# Fitting a minibinder to an Acinetobacter phage protein

The starting design is a 67-residue minibinder that lays its second and third helices against a largely helical patch of its target, a phage virion morphogenesis protein from Acinetobacter.

Target sequence: MAVSIKIKMDNESPVIQALNQIANLNRNALFAQIGAEIVEITRKRFMNQRDIDGVPWKRSQRAIKQNGQTLRDKGRLLNSFTYNVLPNGVEAGTNVVYAAIHNSGGPVSHGARLRHLHFKQNKDGTVGNKFVRKSRSNFVQEVMTKAYVVNMPKRSFLGINKDDEESIIDVISGFLMNGR

Starting design: DEEFEEDLEEAEELKEYFIENGSIDEELLELFKSLVKEALHYLLMNDSSEDEYEKVFRLIAAVRSFQ

Folding the sequences together gives this model.
């Protein structure tokens, strides 16, 4: 996964010992339920537009301009969360490559790039200082764009707070009492 | 800590009551399950001993058998 959290339970874990001692319960079934709970917890953060600590995400320029929700343009990231059952645990997260920088925030470097800028050349040979679409251009100038850094706001969504720990423990307790 | 020990004692008393009487009142069963759940929650939220876990594991097994 591009970004994920893992819950690990080996044979020394009290939960695994309980599964084996009580009724030889299926650990993979428990891991699947924990994974599904983490995915649901994560999706709720997108619905609420709040980080792991309940603090509102900084609105994106797109969300402000469109009176919409941050990180929810087409729902690609929201709909990408899943879990994988592992031999000794479960991993929950996403394969969406841009998820990590939104989850952690921080600097994003953009290198210098050669760009083809399209202009309209006037009949007198002068070139306007406004860009035009390629289809309306009669003049092309190559320029080197400047390297720059963009600071991406942290909009955390993958993580476990104290209320989430309680929810996961409720899943474990229910499985131990009623599961297979 | 003191609440955990009280929950554990009450759960053990209910377990013995159910075993001796052979019948299980639904309201008392829900109380028993709640006490065992709270005891397990406490153990998982703390650095608890194997002996404490063993006691609660036996209570969980009793929950499963009484249902």
């Amino acid at each position: 996964m591009a970004v994920s959290i893992k819950i690990k339970m080996d044979n020394e874990s009290p939960v695994i010992q309980a599964l084996n001692q009580i009724a030889n319960l299926n650990r993979n079934a428990l891991f699947a339920q924990i994974g599904a709970e983490i995915v649901e917890i994560t999706r709720k953060r997108f619905m609420n537009q709040r980080d792991i600590d309940g603090v509102p995400w900084k609105r994106s320029q797109r969300a402000i301009k469109q009176n919409g929700q941050t990180l929810r343009d087409k729902g690609r990231l929201l709909n990408s969360f899943t879990y994988n059952v592992l031999p000794n645990g479960v991993e929950a997260g996403t394969n969406v490559v841009y998820a990590a920088i939104h989850n952690s925030g921080g600097p994003v470097s953009h290198g210098a790039r050669l760009r083809h800028l399209h202009f309209k050349q006037n009949k007198d040979g002068t070139v306007g200082n406004k860009f035009v679409r390629k289809s309306r251009s009669n003049f092309v100038q190559e320029v080197m764009t400047k390297a720059y850094v963009v600071n991406m706001p942290k909009r955390s969504f993958l993580g476990i707070n104290k209320d989430d720990e309680e929810s996961i423990i409720d899943v474990i307790s229910g499985f131990l009492m009623n599961g297979r | 800590d003191e609440e955990f020990e009280e929950d554990l004692e009450e759960a053990e008393e209910l377990k013995e009551y159910f075993i001796e009487n052979g019948s299980i009142d639904e309201e008392l069963l829900e109380l028993f399950k709640s006490l065992v759940k709270e005891a397990l929650h406490y153990l998982l939220m703390n650095d608890s001993s194997e002996d404490e876990y063993e006691k609660v594991f036996r209570l969980i097994a009793a929950v499963r058998s009484f249902q």

All structures and binding outcomes here are computed predictions rather than measurements.

Binder helix 2 runs along target I169, D170, S173 and M177. Helix 3 reaches from target P14 past I22 to the helix end around L176 and M177. Each mutant is compared with the reference, meaning the best design so far.

## Across the two contact helices

Problem: Binder K37 forms a salt bridge with target D170, and L44 rests on target I169. R64 touches target L25 and M177 and hydrogen-bonds to the backbone of L176, M177 and G179. How should a mutant with K37R, L44E and R64A rank?

Solution: Far below the reference, with no reliable binding pose predicted. Putting a charge against isoleucine and removing backbone hydrogen bonds could both be costly, but their effects cannot be separated here.

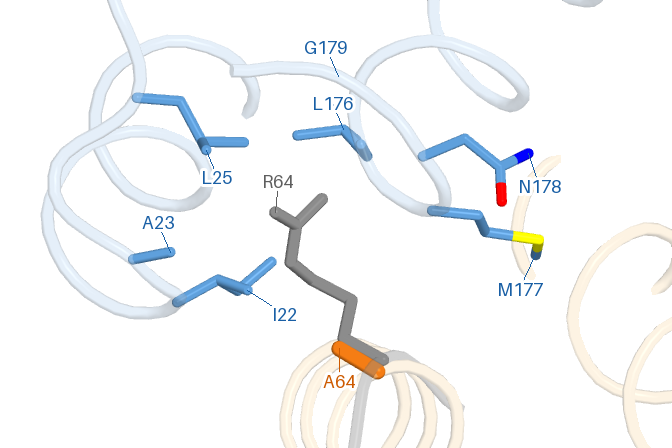
R64A laid onto the reference pose near target L25 and L176 to G179, with the old side chain gray, the new one orange and target residues blue. Each close-up shows one of several predicted models, with close polar atoms joined by dashes; the text counts only contacts that most of the models share.

Problem: Binder V36 touches target M177, L40 meets target S173, and I60 sits against target I22, L176 and M177. Do V36S, L40F and I60E strengthen or weaken the complex?

Solution: They are predicted to weaken it greatly, leaving no convincing pose. Serine and glutamate probably suit this greasy surface poorly, and phenylalanine may crowd it.

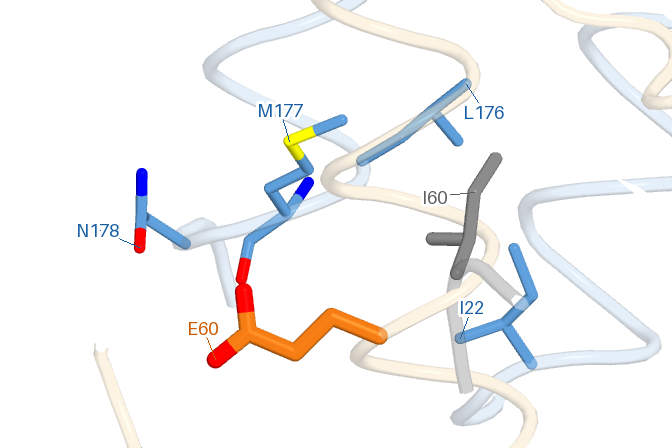
I60E laid onto the reference pose beside target I22, L176 and M177.

Problem: Binder A39 and E54 have no steady target partner, while I60 meets target I22, L176 and M177. Would you expect A39V, E54Q and I60V to help engagement?

Solution: Yes, they are predicted to help, and this mutant becomes the reference. Q54 hydrogen-bonds to target Q21, and the smaller V60 keeps the same partners. Binder L40 now also reaches target L176 and M177, and L44 reaches target I172. The new bond and closer seating of helix 2 may both contribute.

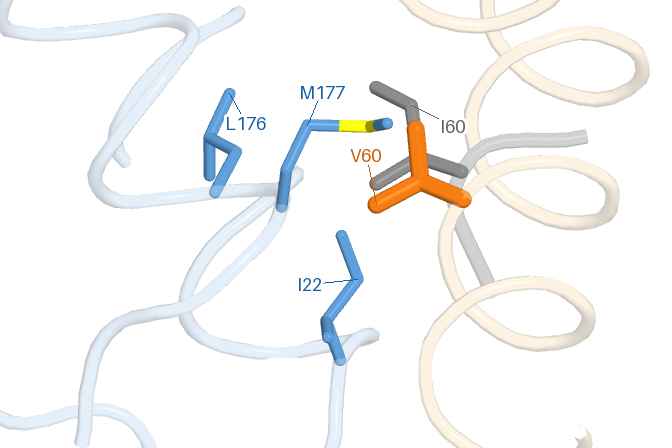
I60V beside target I22, L176 and M177.

Problem: Binder Q54, on helix 3, makes that hydrogen bond to target Q21. For a short answer, what is the expected effect of Q54M?

Solution: It is expected to diminish binding sharply. Methionine lies against target A18 and Q21, but the pose shifts. Binder F32 and K33 pick up target M177, while L40 and L44 lose their recently gained contacts. Glutamine's amide probably helps position the binder in a way that a nonpolar side chain cannot.

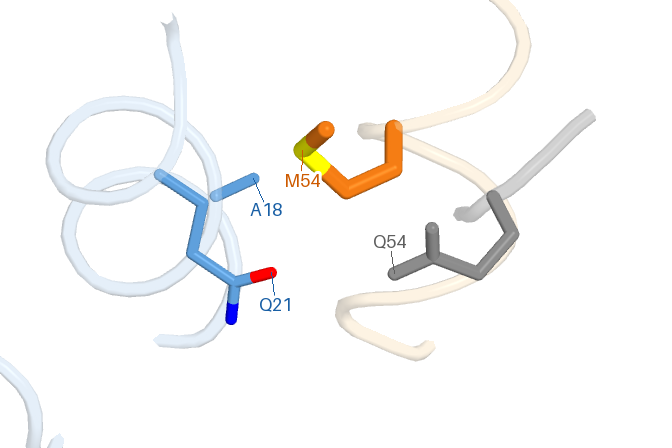
Q54M beside target A18 and Q21.

Problem: Binder L40 touches target S173, L176 and M177, L44 touches target I169, I172 and S173, and F57 rests on target A18. Would L40I, L44F and F57R help or hurt?

Solution: Hurt, and badly, in the prediction. F44 reaches target V15 and R57 adds target Q21 and I22, but I40 keeps only target S173. Binder Q54 loses its hydrogen bond, and V60 loses target M177. The new contacts apparently cannot make up for the disturbed fit.

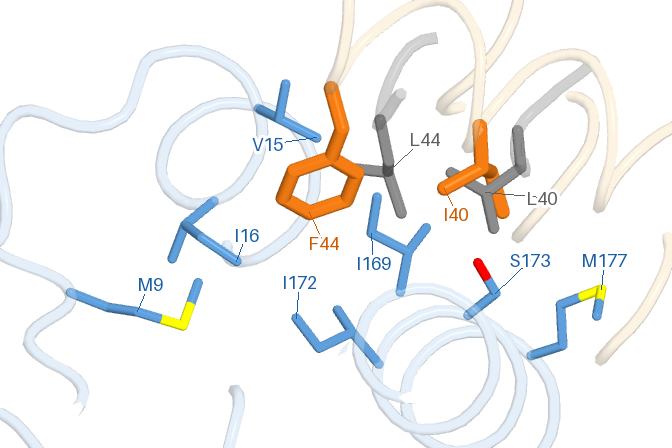
L44F and L40I near target V15, I169, I172, S173 and M177.

## Around the end of the target's last helix

Problem: Binder K33 grazes target M177, H41 touches target I169 and hydrogen-bonds to D170, and R64 bonds to the target backbone. Where should a mutant with K33Y, H41F and R64H rank?

Solution: Far below the reference, with no dependable pose predicted. Phenylalanine cannot replace histidine's hydrogen bond, and histidine lacks arginine's reach, so two polar attachments may fail together.

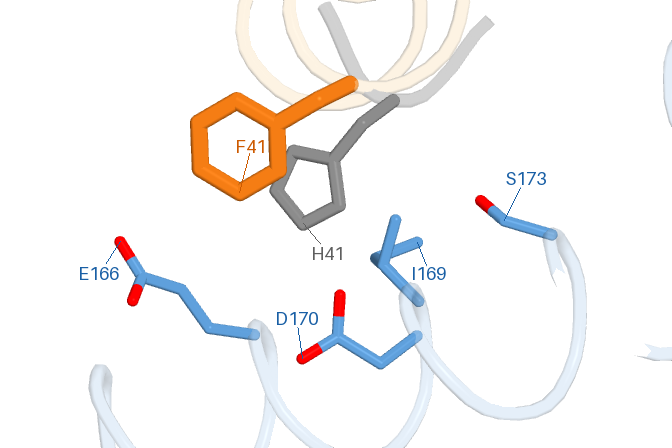
H41F laid onto the reference pose near target E166, I169, D170 and S173.

Problem: Binder R64 hydrogen-bonds to the backbone of target L176, M177 and G179. Does R64L alone strengthen or weaken the complex?

Solution: It severely weakens the modelled complex, which loses its well-defined pose. Carbonyl oxygens at the end of a helix lack their usual hydrogen-bond partners. Arginine probably caps them here, whereas leucine's side chain has no donor to offer.

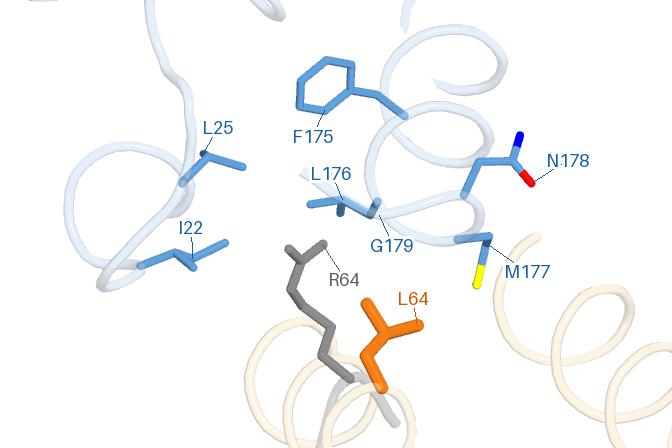
R64L near target L176, M177 and G179.

Problem: Binder V36 and V63 both touch target M177, beside the backbone held by R64. Would you expect V36A, V63F and R64G to help engagement?

Solution: No, they are predicted to hinder it greatly, and the binder's placement becomes uncertain. Losing arginine could be explanation enough, so this says little about either valine.

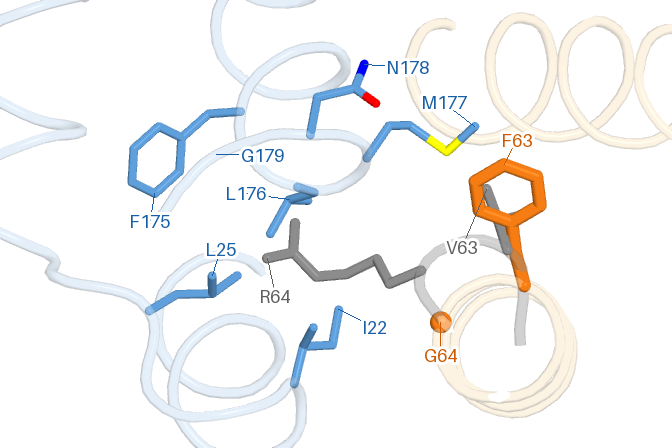
R64G and V63F laid onto the reference pose near target F175 to G179.

Problem: Binder K37 brushes target M177, F57 rests on target A18, and R64 caps the target helix. What is the expected effect of K37R, F57D and R64H?

Solution: Binding is expected to fall steeply, with no trustworthy pose. Histidine can donate hydrogen bonds but is probably too short to cap the helix, and aspartate gives up an aromatic packing surface.

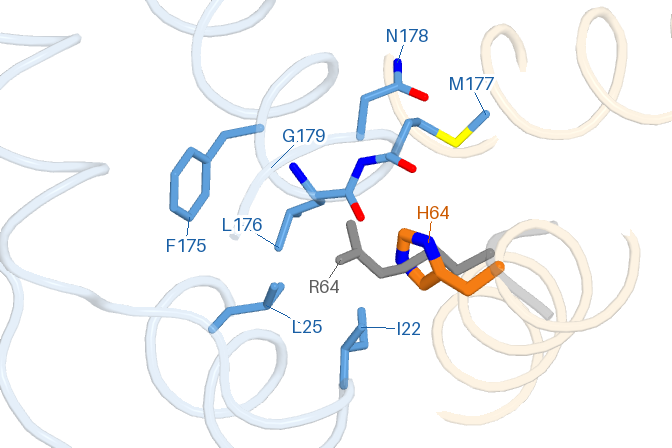
R64H laid onto the reference pose near target L176, M177 and G179.

## Within and beside the contact face

Problem: Binder L43, on helix 2, makes no lasting contact with the target. Would L43V help or hurt?

Solution: Help, according to the prediction, and the mutant becomes the reference. Valine has no steady target partner either, and neighbouring L44 loses target I172. The contacts do not explain this gain.

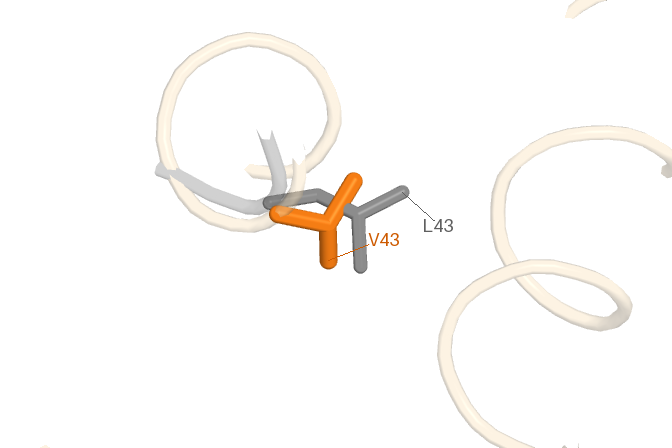
L43V, with no target residue close enough to be drawn.

Problem: Binder A61, on helix 3, only skims target I22. How should the A61E mutant rank?

Solution: Far below the reference in predicted binding. Glutamate hydrogen-bonds to the backbone of target A23. Meanwhile, binder F57 trades target P14 and Q17 for L19, and R64 loses its bond to target M177. In this design, accommodating glutamate seems to pull helix 3 out of position.

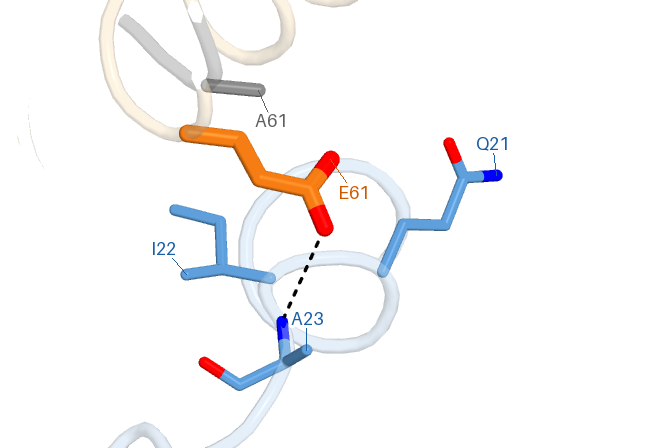
A61E near target Q21, I22 and A23.

Problem: Binder I19, on helix 1, has no steady target contact. H41 touches target E166 and I169 and hydrogen-bonds to D170, while Y53 rests on target P14. Do I19L, H41K and Y53R strengthen or weaken the complex?

Solution: They strengthen the predicted complex, and all three enter the reference. K41 keeps target I169 and forms a salt bridge with D170, while R53 keeps target P14 and hydrogen-bonds to Q17. Binder L44 gains target P14, V15 and I172, though R64 loses its bond to target M177. Lysine and arginine may fit because their stems pack while their tips find polar partners, but no single substitution can take the credit.

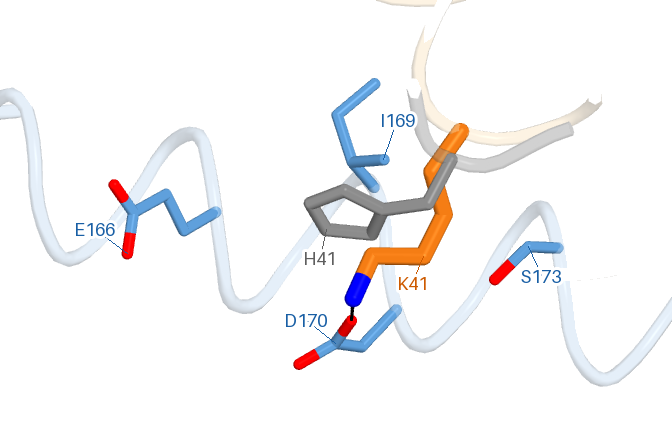
H41K near target E166, I169, D170 and S173.

## Along the rim

Problem: Binder K33 lightly touches target M177, while E38 and now A61 lack steady partners. Would you expect K33R, E38K and A61E to help engagement?

Solution: No, predicted engagement is about the same, so the reference stays. R33 remains marginal, K38 finds no partner, and E61 leans on target I22. Binder E50 and R53 gain hydrogen bonds to target Q17 and the E12 backbone respectively, perhaps offset by V60 losing target L176.

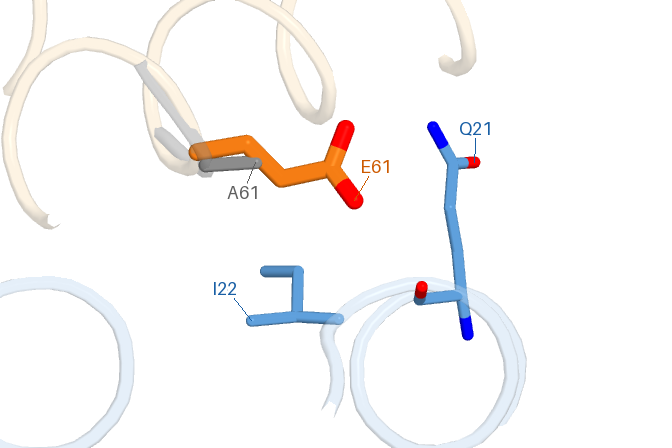
A61E near target Q21 and I22.

Problem: Binder A61 has no steady target contact in this reference. What is the expected effect of A61E alone?

Solution: It is expected to have essentially no effect, and is not kept. E61 meets target I22, and binder K37 and R64 gain contact with target M177. Unlike its earlier solo test, glutamate makes no bond to target A23 and displaces no contacts, suggesting that its cost depends on the surrounding sequence.

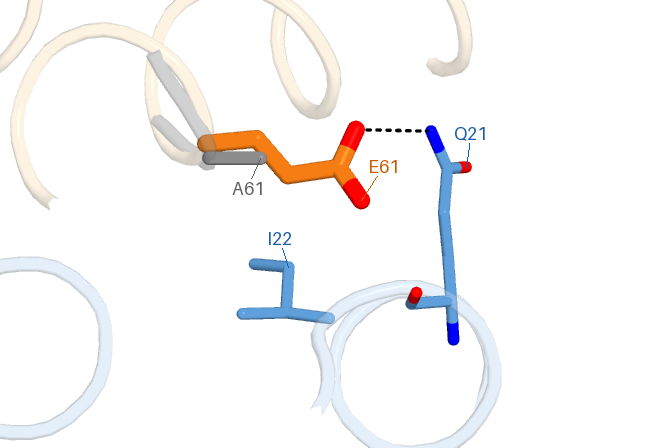
A61E beside target Q21 and I22.

Problem: Binder K33, on helix 2, just reaches target M177. Would K33R alone help or hurt?

Solution: Neither, really, in the prediction. Arginine only grazes target M177 and N178, probably too lightly for an exchange of positive side chains to matter.

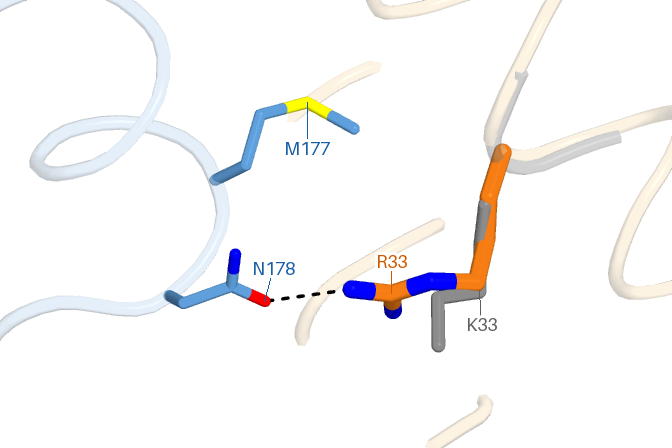
K33R near target M177 and N178.

Problem: Binder E50 brushes target Q17, while A61 and F66 have no steady partners. Where should a mutant with E50S, A61E and F66M rank?

Solution: About level with the reference in predicted binding, so it is not adopted. E61 again meets target I22, S50 and M66 find no lasting contact, and V60 loses target L176. These positions seem tolerant in this design.

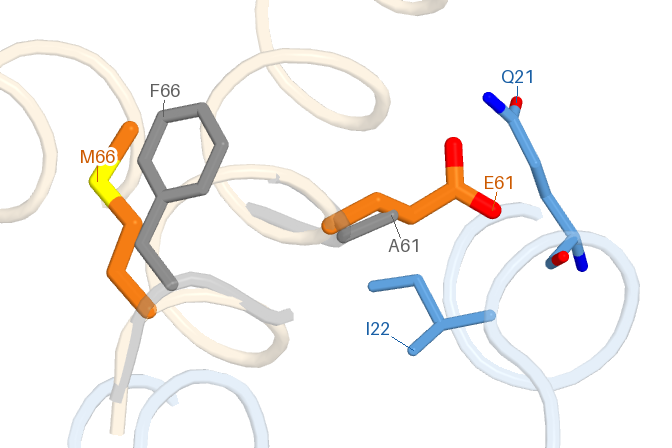
A61E and F66M, with target Q21 and I22.

## What this target wants

The best design carries I19L, A39V, H41K, L43V, Y53R, E54Q and I60V. Its predicted binding is far better than the starting design's, and its interface is modelled with confidence.

Final design: DEEFEEDLEEAEELKEYFLENGSIDEELLELFKSLVKEVLKYVLMNDSSEDERQKVFRLVAAVRSFQ

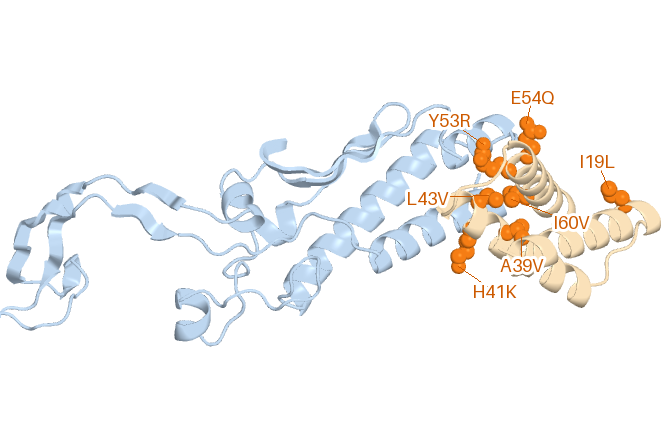
The final complex, with the target pale blue, the binder pale orange and side chains that differ from the start as orange spheres.

The predictions favor a hydrophobic centre. Binder V36, L40, V60 and V63 gather around target M177, L44 spans target V15 and I172, M45 covers target I169, and F57 lies along the target helix from P14 to Q21. Away from the contacts, valine is preferred to leucine at binder position 43.

Around that centre, they favor well-placed polar groups. The clearest cases are binder R64, capping the target's last helix, and Q54, bonding to target Q21. Binder K41 opposite target D170 and R53 beside target Q17 are also favored, though tested only as part of a group.

Above all, the predictions argue against replacing R64 or swapping Q54 for a nonpolar residue such as methionine. Combined substitutions also caution against charges at binder positions 44, 57 and 60, and against aromatic bulk at 40 and 44. Changes at rim positions 33, 50 and 61 offer no predicted gain, and glutamate at 61 can be harmless or costly depending on the rest of the binder.